User: A glutamate sits among alanines and leucines on a helix of my target, a DUF2292 domain-containing protein from Planctomycetota.

Target: MKIADQSAIFVPMVTQGTTPTNQHKVTQLREAMAAILLEILQRGFHGTAGIELSVQDGTIQHIRRRVERIER

Starting nanobody: QVQLVESGGGLVQAGDSLTLSCAASGRTSSITVVGWFRQHPGKEREFVASILARSGITYYADSVKGRFTISRDDVKNMVYLQMNSLKPEDTAVYYCAAEARLSGGSDVPLKIYWGQGTQVTVSS

The two are predicted to dock like this:
């Protein structure tokens, strides 16, 4: 299986951005941002929000979102 | 381009369970996130829960974690909010909201559609 796969033998750039793992994680990241924006772009929201990525050797391990509401 | 209709609200006793439904129609394939919000009398709407359209990952407000569950049925284009262990503090109008991609290739889905709201009243 892997010997005949054309994509398996071509590595033109030293980049992890096109690996299957990172492609999946980047998709999840974009979706997480959409969810954060839905949550915080509302009248009456005060606080902070963020996304943290844990990366090991150029590969995204975890995506953690944080939304903190500050009462006024 | 997207229409949302909530149902399932009503009057229940503290400790009861209730399921809210959100029916989506129109350009539903463009939806990226569906969420539930609630509005207490005299207050701004607050986030309750959301579910990502592709991955199905869910998020919850701290006040409802462990009691509420958001889920979806992609075939029926339905999103549900199962509310267990209801408290008088959960009394509010509950709104379904959907965030959708704009046509024309925008990478930022800032168009948000809202339902009409459904009243949930929890008596002690």
């Amino acid at each position: 299986m892997k010997i005949a796969d054309q994509s398996a033998i071509f590595v033109p750039m030293v980049t992890q951005g096109t690996t299957p793992t990172n492609q999946h994680k980047v998709t999840q990241l974009r979706e997480a941002m959409a969810a954060i924006l839905l949550e915080i772009l509302q009248r009456g929201f005060h606080g902070t929000a963020g996304i943290e990525l844990s990366v090991q050797d150029g590969t995204i391990q975890h995506i953690r979102r944080r939304v903190e509401r500050i009462e006024r | 381009q997207v229409q949302l209709v909530e149902s399932g609200g009503g009057l229940v006793q503290a400790g009861d369970s209730l399921t809210l439904s959100c029916a989506a129609s129109g350009r539903t394939s463009s939806i990226t996130v569906v969420g539930w919000f609630r509005q207490h009398p005299g207050k701004e709407r607050e986030f309750v829960a959301s579910i990502l359209a592709r991955s199905g990952i869910t998020y919850y407000a701290d006040s409802v974690k462990g009691r509420f569950t958001i889920s979806r049925d992609d075939v029926k284009n339905m999103v549900y909010l199962q509310m267990n262990s209801l408290k008088p503090e959960d009394t509010a109008v509950y709104y379904c909201a959907a965030e959708a991609r704009l046509s024309g290739g925008s990478d930022v889905p800032l168009k948000i559609y809202w339902g009409q709201g459904t009243q949930v009243t929890v008596s002690s």

Advisor: That is target E31. Numbering is sequential along each chain, including the nanobody, and mutations always refer to the binder. All structures and outcomes here are computed, not measured. The starting nanobody has no reliable pose.

User: Would you expect S55→A with I112→Q to help it engage the target?

Advisor: Yes, they should help, and a pose emerges. In CDR2, A55 rests against target Q28 and hydrogen-bonds to E31 through its backbone. In CDR3, Q112 touches target L38 and hydrogen-bonds to Q42, which an isoleucine side chain cannot do. Either mutation could be responsible. This mutant becomes the current lead.

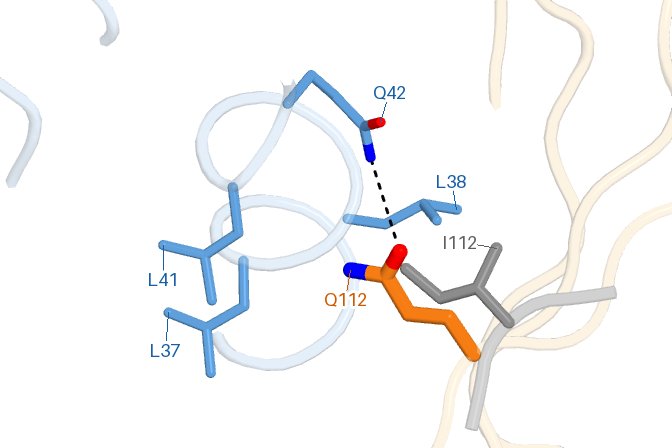
I112→Q near target L37, L38, L41 and Q42, with the old side chain gray, the new one orange and target residues blue. In every panel, a dashed line is a polar contact in that particular model; only those that persist from model to model count as bonds in the text.

User: Do L52→K and E99→L make the association less stable?

Advisor: Yes, far less in the prediction, with no dependable pose. L52 in CDR2 lies against target E31 and A32, while E99 in CDR3 covers A34, L37 and L38 and hydrogen-bonds to the L38 backbone. Lysine may fit poorly, or the missing bond may matter.

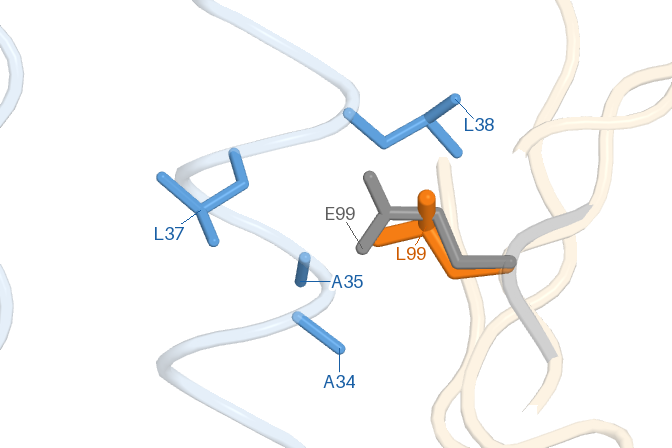
E99→L overlaid on the earlier pose, near target A34, A35, L37 and L38.

User: True or false: A55→I with Y59→F would boost affinity.

Advisor: False; predicted affinity falls sharply and the pose becomes uncertain. Isoleucine adds branched bulk beside target Q28, and phenylalanine removes the hydroxyl from a CDR2 ring touching target A35 and R65. Their effects cannot be separated.

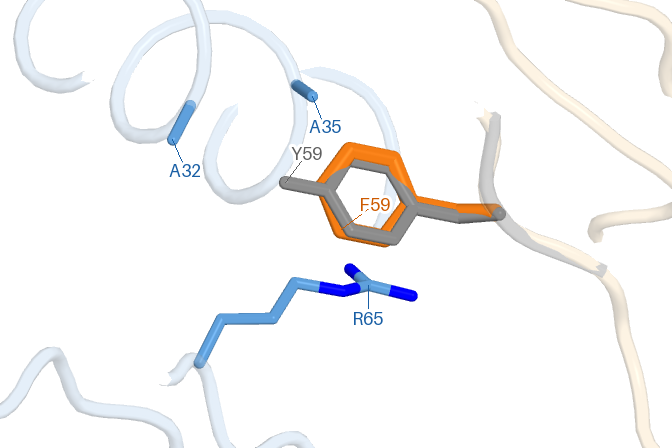
Y59→F overlaid on the earlier pose, near target A32, A35 and R65.

User: Would G35→L, A55→G, Y59→S and A97→S help engagement?

Advisor: No, they should hinder it badly, leaving no convincing pose. G35 in CDR1, which grazes target L38, gains bulk, while A97 in CDR3 turns polar against that same leucine. The side chains meeting target Q28, A35 and R65 also shrink.

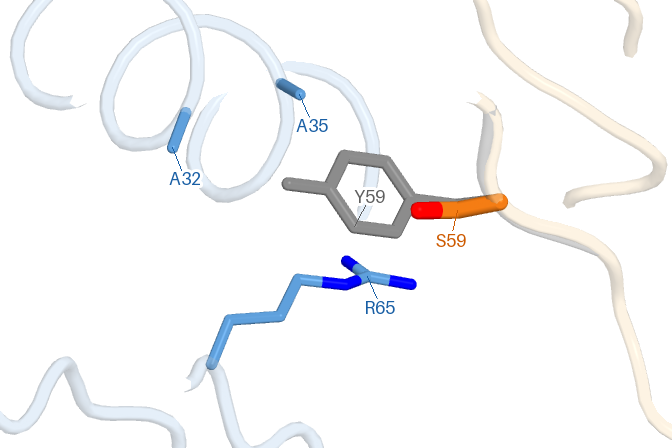
Y59→S overlaid on the earlier pose, near target A32, A35 and R65.

User: Do T32→I and Y59→Q destabilize the complex?

Advisor: Yes, severely in the model, which finds no trustworthy pose. T32 in CDR1 only brushes target E31 and A34, and glutamine removes the ring against A35 and R65. Neither can be singled out.

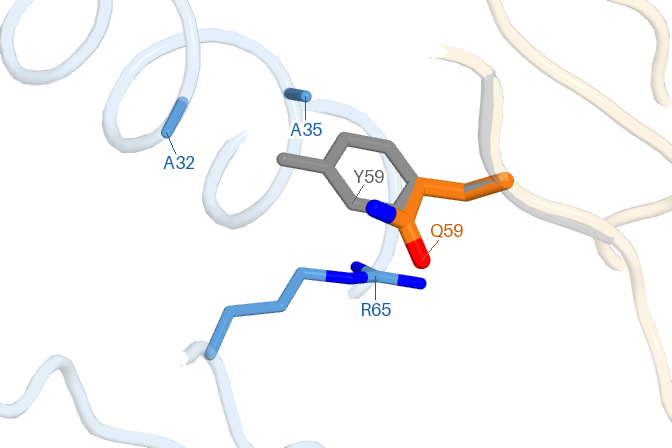
Y59→Q overlaid on the earlier pose, near target A32, A35 and R65.

User: True or false: T32→K would raise affinity.

Advisor: True, predicted affinity rises. Lysine lies properly against target E31 and A34, although binder E99 loses touch with target L37. Longer reach probably helps, and positive charge may suit the glutamate, though no salt bridge appears. This is now the current lead.

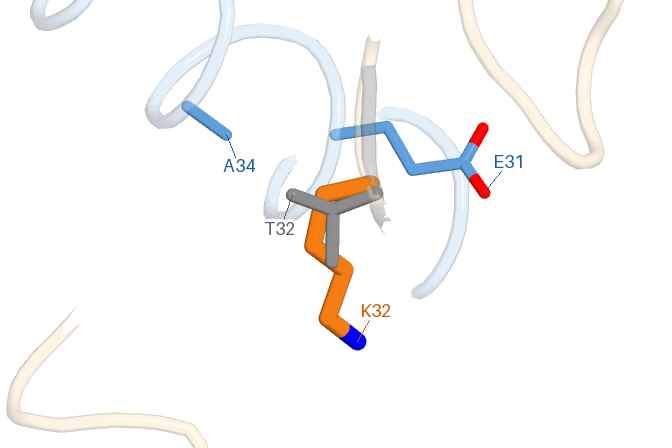
T32→K near target E31 and A34.

User: Should R54→S with G104→D help engagement?

Advisor: No, they should hinder it greatly, and no firm pose remains. Serine gives up the reach that lets R54 in CDR2 lie along target T27 and E31. G104 in CDR3 has no lasting target contact, so the contacts say little about its part.

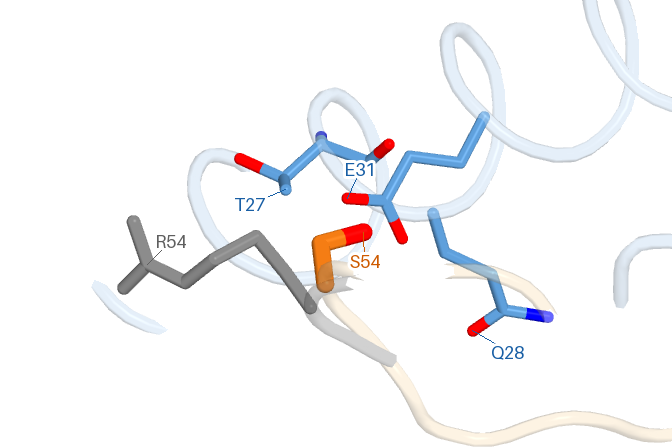
R54→S overlaid on the earlier pose, near target T27, Q28 and E31.

User: Do V34→T, R54→S, E99→M and V108→D make the association less stable?

Advisor: No, it is predicted to be more stable. S54 drops the contact with target T27 but keeps its backbone bond to E31 and adds one from its hydroxyl. M99 loses the bond to the target L38 backbone, yet offers a flexible, nonpolar chain to A34 and L38. Binder A53 gains a backbone bond to E31, and Q112 bonds to the target L41 backbone. Binder positions 34 and 108 make no consistent contact before or after. All four enter the current lead, with credit unresolved.

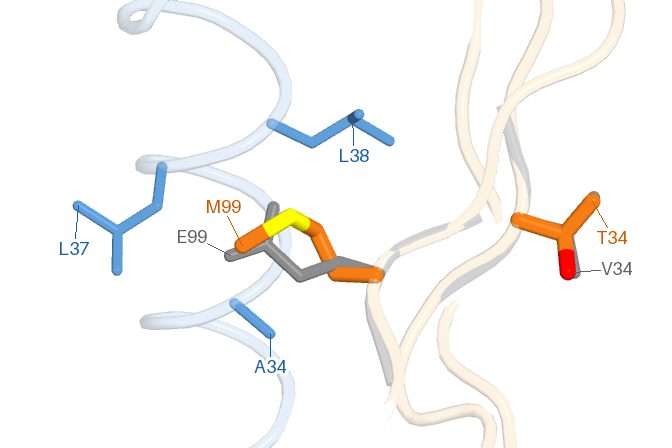
E99→M and V34→T near target A34, L37 and L38.

User: True or false: A55→I, A98→L, L110→I and Q112→L would boost affinity.

Advisor: False; computed affinity drops steeply. I55 reaches target H24 as well as Q28 but loses the backbone bond to E31. In CDR3, L98 no longer grazes target L38, I110 leaves A34, and L112 only skims L38, without bonds to L41 or Q42. These losses plausibly add up.

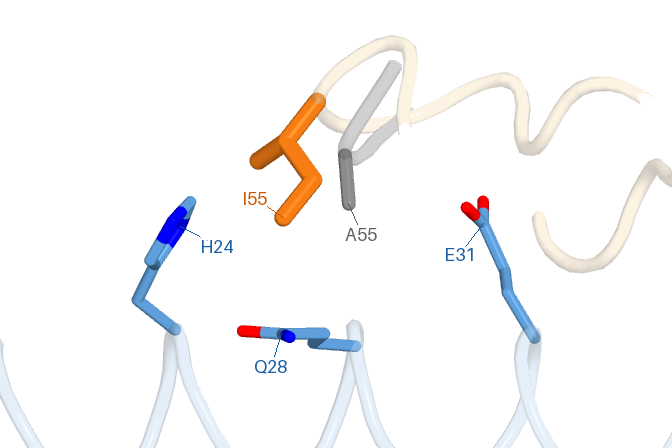
A55→I near target H24, Q28 and E31.

User: Would you expect M99→G to help?

Advisor: No, it should hinder engagement greatly, and the pose is no longer credible. Glycine removes the side chain covering target A34 and L38 and may loosen CDR3, suggesting this patch needs filling.

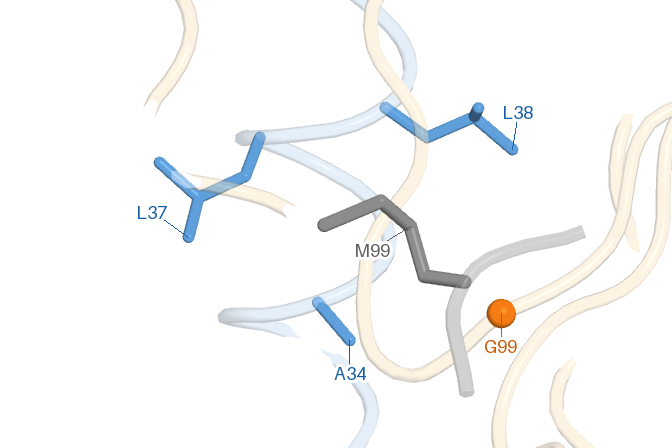
M99→G overlaid on the earlier pose, near target A34, L37 and L38.

User: Do A55→N and Q112→L weaken the association?

Advisor: Yes, greatly in the prediction, with no settled pose. Leucine cannot reproduce glutamine's hydrogen bonds to target L41 and Q42, and asparagine may disturb the loop beside Q28 and E31.

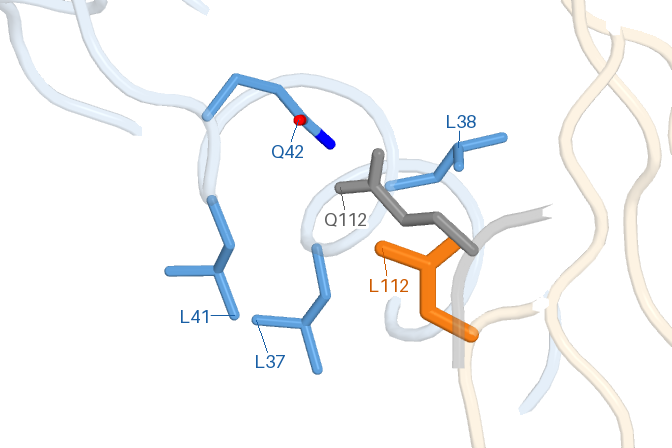
Q112→L near target L37, L38, L41 and Q42.

User: True or false: Y59→D with A98→V would raise affinity.

Advisor: False; predicted affinity stays about level. D59 gives up target A35 and R65 and puts negative charge near E39, while V98 still just grazes L38. A new contact between framework F37 and target E39 may compensate. The tyrosine seems dispensable here, but the current lead stands.

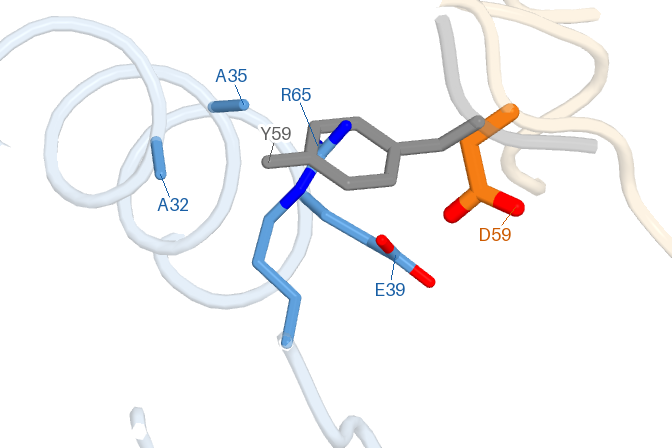
Y59→D near target A32, A35, E39 and R65.

User: Would M99→L with Q112→I help engagement?

Advisor: No, they should hinder it considerably. L99 touches target L37 and L38 but leaves A34, as does binder L110. I112 keeps L38 without the bonds to L41 and Q42. Nonpolar contact alone appears insufficient at this end of the site.

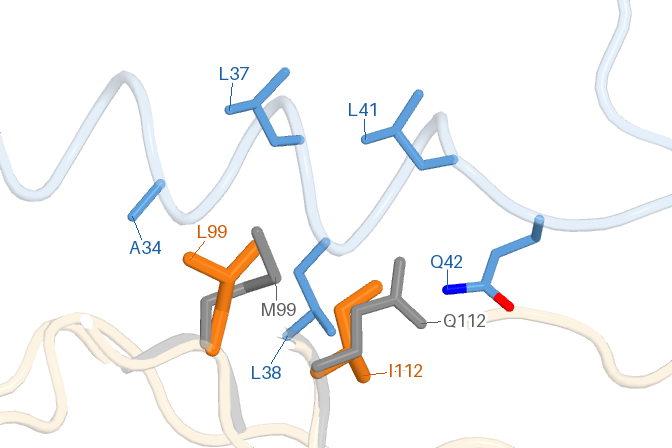
M99→L and Q112→I near target A34, L37, L38, L41 and Q42, with the old binder overlaid on the new pose.

User: Do I57→D and G104→D make the complex less stable?

Advisor: No, modelled stability improves. I57 in CDR2 merely rests on target Q28, whereas aspartate accepts a hydrogen bond from it, a likely contributor. D104, like the glycine, makes no lasting contact. Both join the current lead. It now holds R54→S and G104→D, which fared badly together earlier, so context evidently matters.

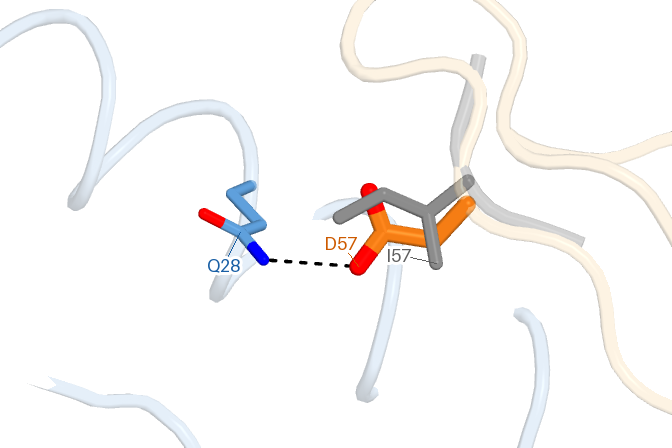
I57→D near target Q28.

User: True or false: L52→F with L110→Q would boost affinity.

Advisor: False; expected affinity falls a long way. F52 adds target A35 to E31 and A32, but Q110 only skims A34, and the bonds from binder A53 to E31 and Q112 to Q42 disappear. Binder F37 and E44 newly touch target E39 and G44, and binder D107 forms a salt bridge with target R30, apparently without making up the loss.

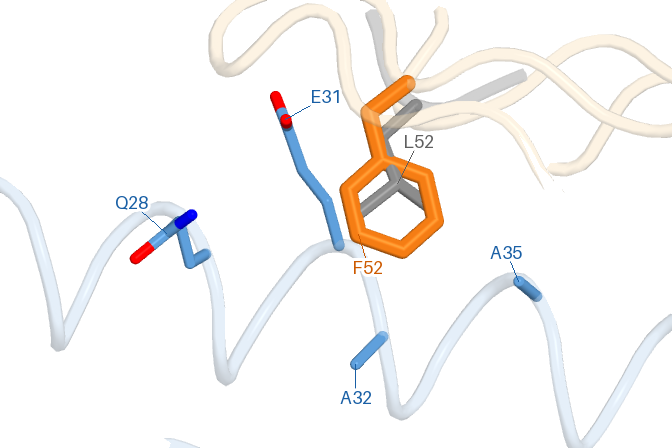
L52→F near target Q28, E31, A32 and A35.

User: Should L110→I alone help engagement?

Advisor: No, it should hinder it. Leucine sits against target A34, and isoleucine loses that contact. They are the same size, so branching nearer the backbone probably spoils the reach.

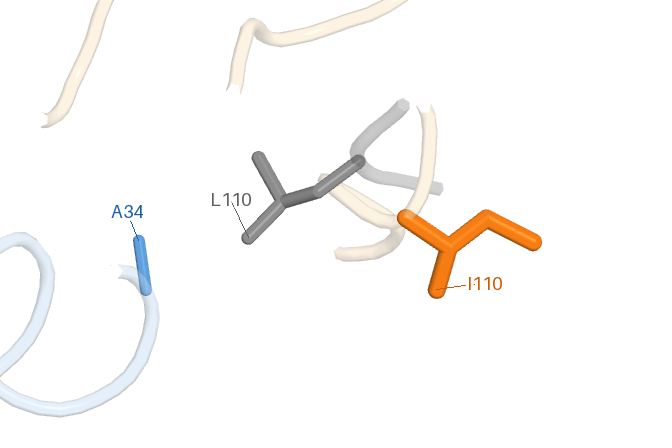
L110→I near target A34.

User: Does G35→L alone destabilize the association?

Advisor: Yes, predicted stability declines. Leucine presses on target A35 and L38, and binder F37 and W114 gain contacts with target E39 and L38. However, binder K32 leaves target A34, A97 leaves L38, and Q112 loses its bond to L41. The added bulk seems to displace its neighbours.

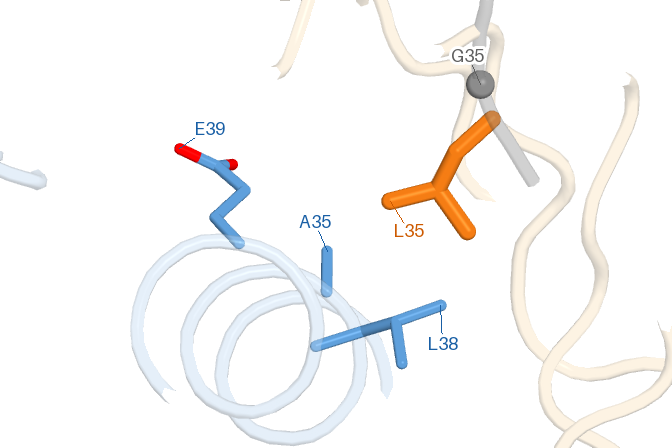
G35→L near target A35, L38 and E39.

User: True or false: K32→H, S54→K, Y59→D and A97→R would raise affinity.

Advisor: False; predicted affinity is much lower, and the pose shifts. H32 keeps target E31 and A34. K54 lies along T27 and E31 without serine's hydroxyl bond, and D59 trades A35 and R65 for a like charge near E39. R97 bonds to the target backbone at L38 and L41, and binder V33 and F47 reach L38. Yet binder L52 leaves target A32, Q112 leaves L38, and A53 loses its bond to E31. No single cause stands out.

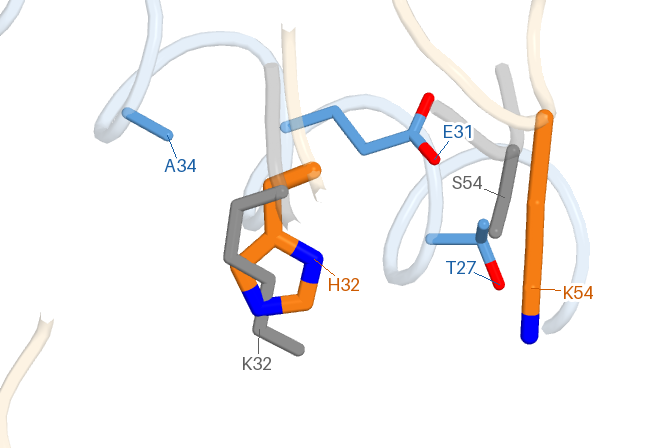
K32→H and S54→K near target T27, E31 and A34.

User: Would you expect L52→F by itself to help?

Advisor: No, it should hinder engagement, though less than alongside L110→Q. The ring again adds target A35, and binder D107 pairs with target R30, but the bonds from A53 to E31 and Q112 to Q42 are lost. The larger ring probably nudges the binder out of alignment.

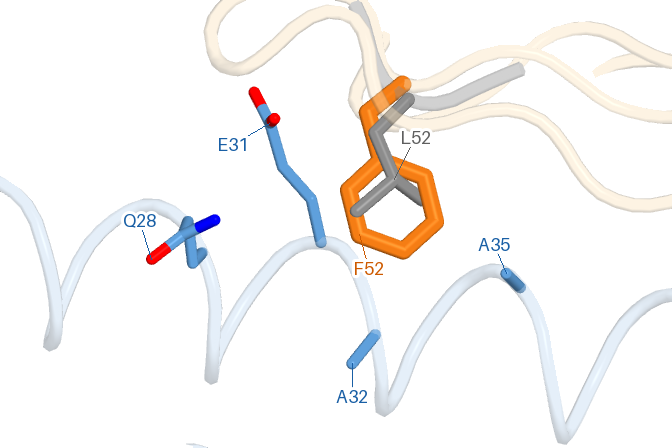
L52→F near target Q28, E31, A32 and A35.

User: Which design is best overall, and what does this target want?

Advisor: The best carries T32→K, V34→T, R54→S, S55→A, I57→D, E99→M, G104→D, V108→D and I112→Q. It is predicted to bind far better than the start, with moderate confidence in its interface.

Final nanobody: QVQLVESGGGLVQAGDSLTLSCAASGRTSSIKVTGWFRQHPGKEREFVASILASAGDTYYADSVKGRFTISRDDVKNMVYLQMNSLKPEDTAVYYCAAMARLSDGSDDPLKQYWGQGTQVTVSS

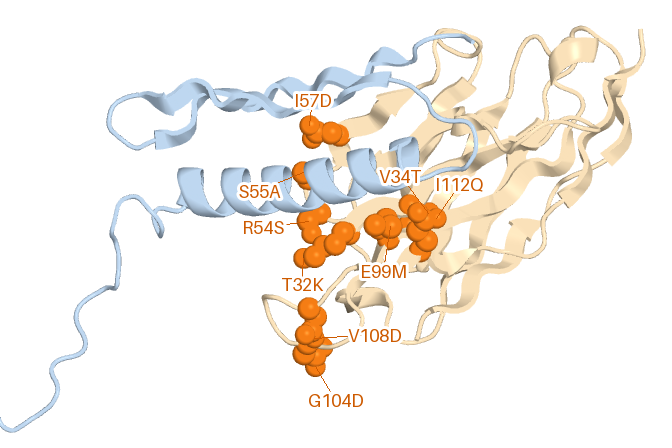
The whole final complex, with the target pale blue, the binder pale orange and side chains that differ from the start as orange spheres.

The predictions favor a close nonpolar fit along the helix, with hydrogen bonds at both ends. At one end, target E31 takes bonds from the binder backbone at 53 to 55 and from the S54 hydroxyl, with small A55 alongside and D57 bonding to target Q28. Binder K32 and L52 flank the glutamate.

In the middle, target A34, L37 and L38 suit the long, flexible M99, supported by binder L110, V33 and A97. At the far end, target L41 and Q42 favor a hydrogen-bonding side chain such as Q112, with framework F37 and W114 also against Q42. Binder Y59 covers target A35 and R65 but appears replaceable in at least one combination.

Single mutations argue against leucine at binder 35, phenylalanine at 52, glycine at 99 and isoleucine at 110. Larger residues at 55 and nonpolar ones at 112 also look unfavorable, though they appear only in combinations. Extra contact tends not to pay in these predictions when it costs the hydrogen bonds to target E31, L41 or Q42.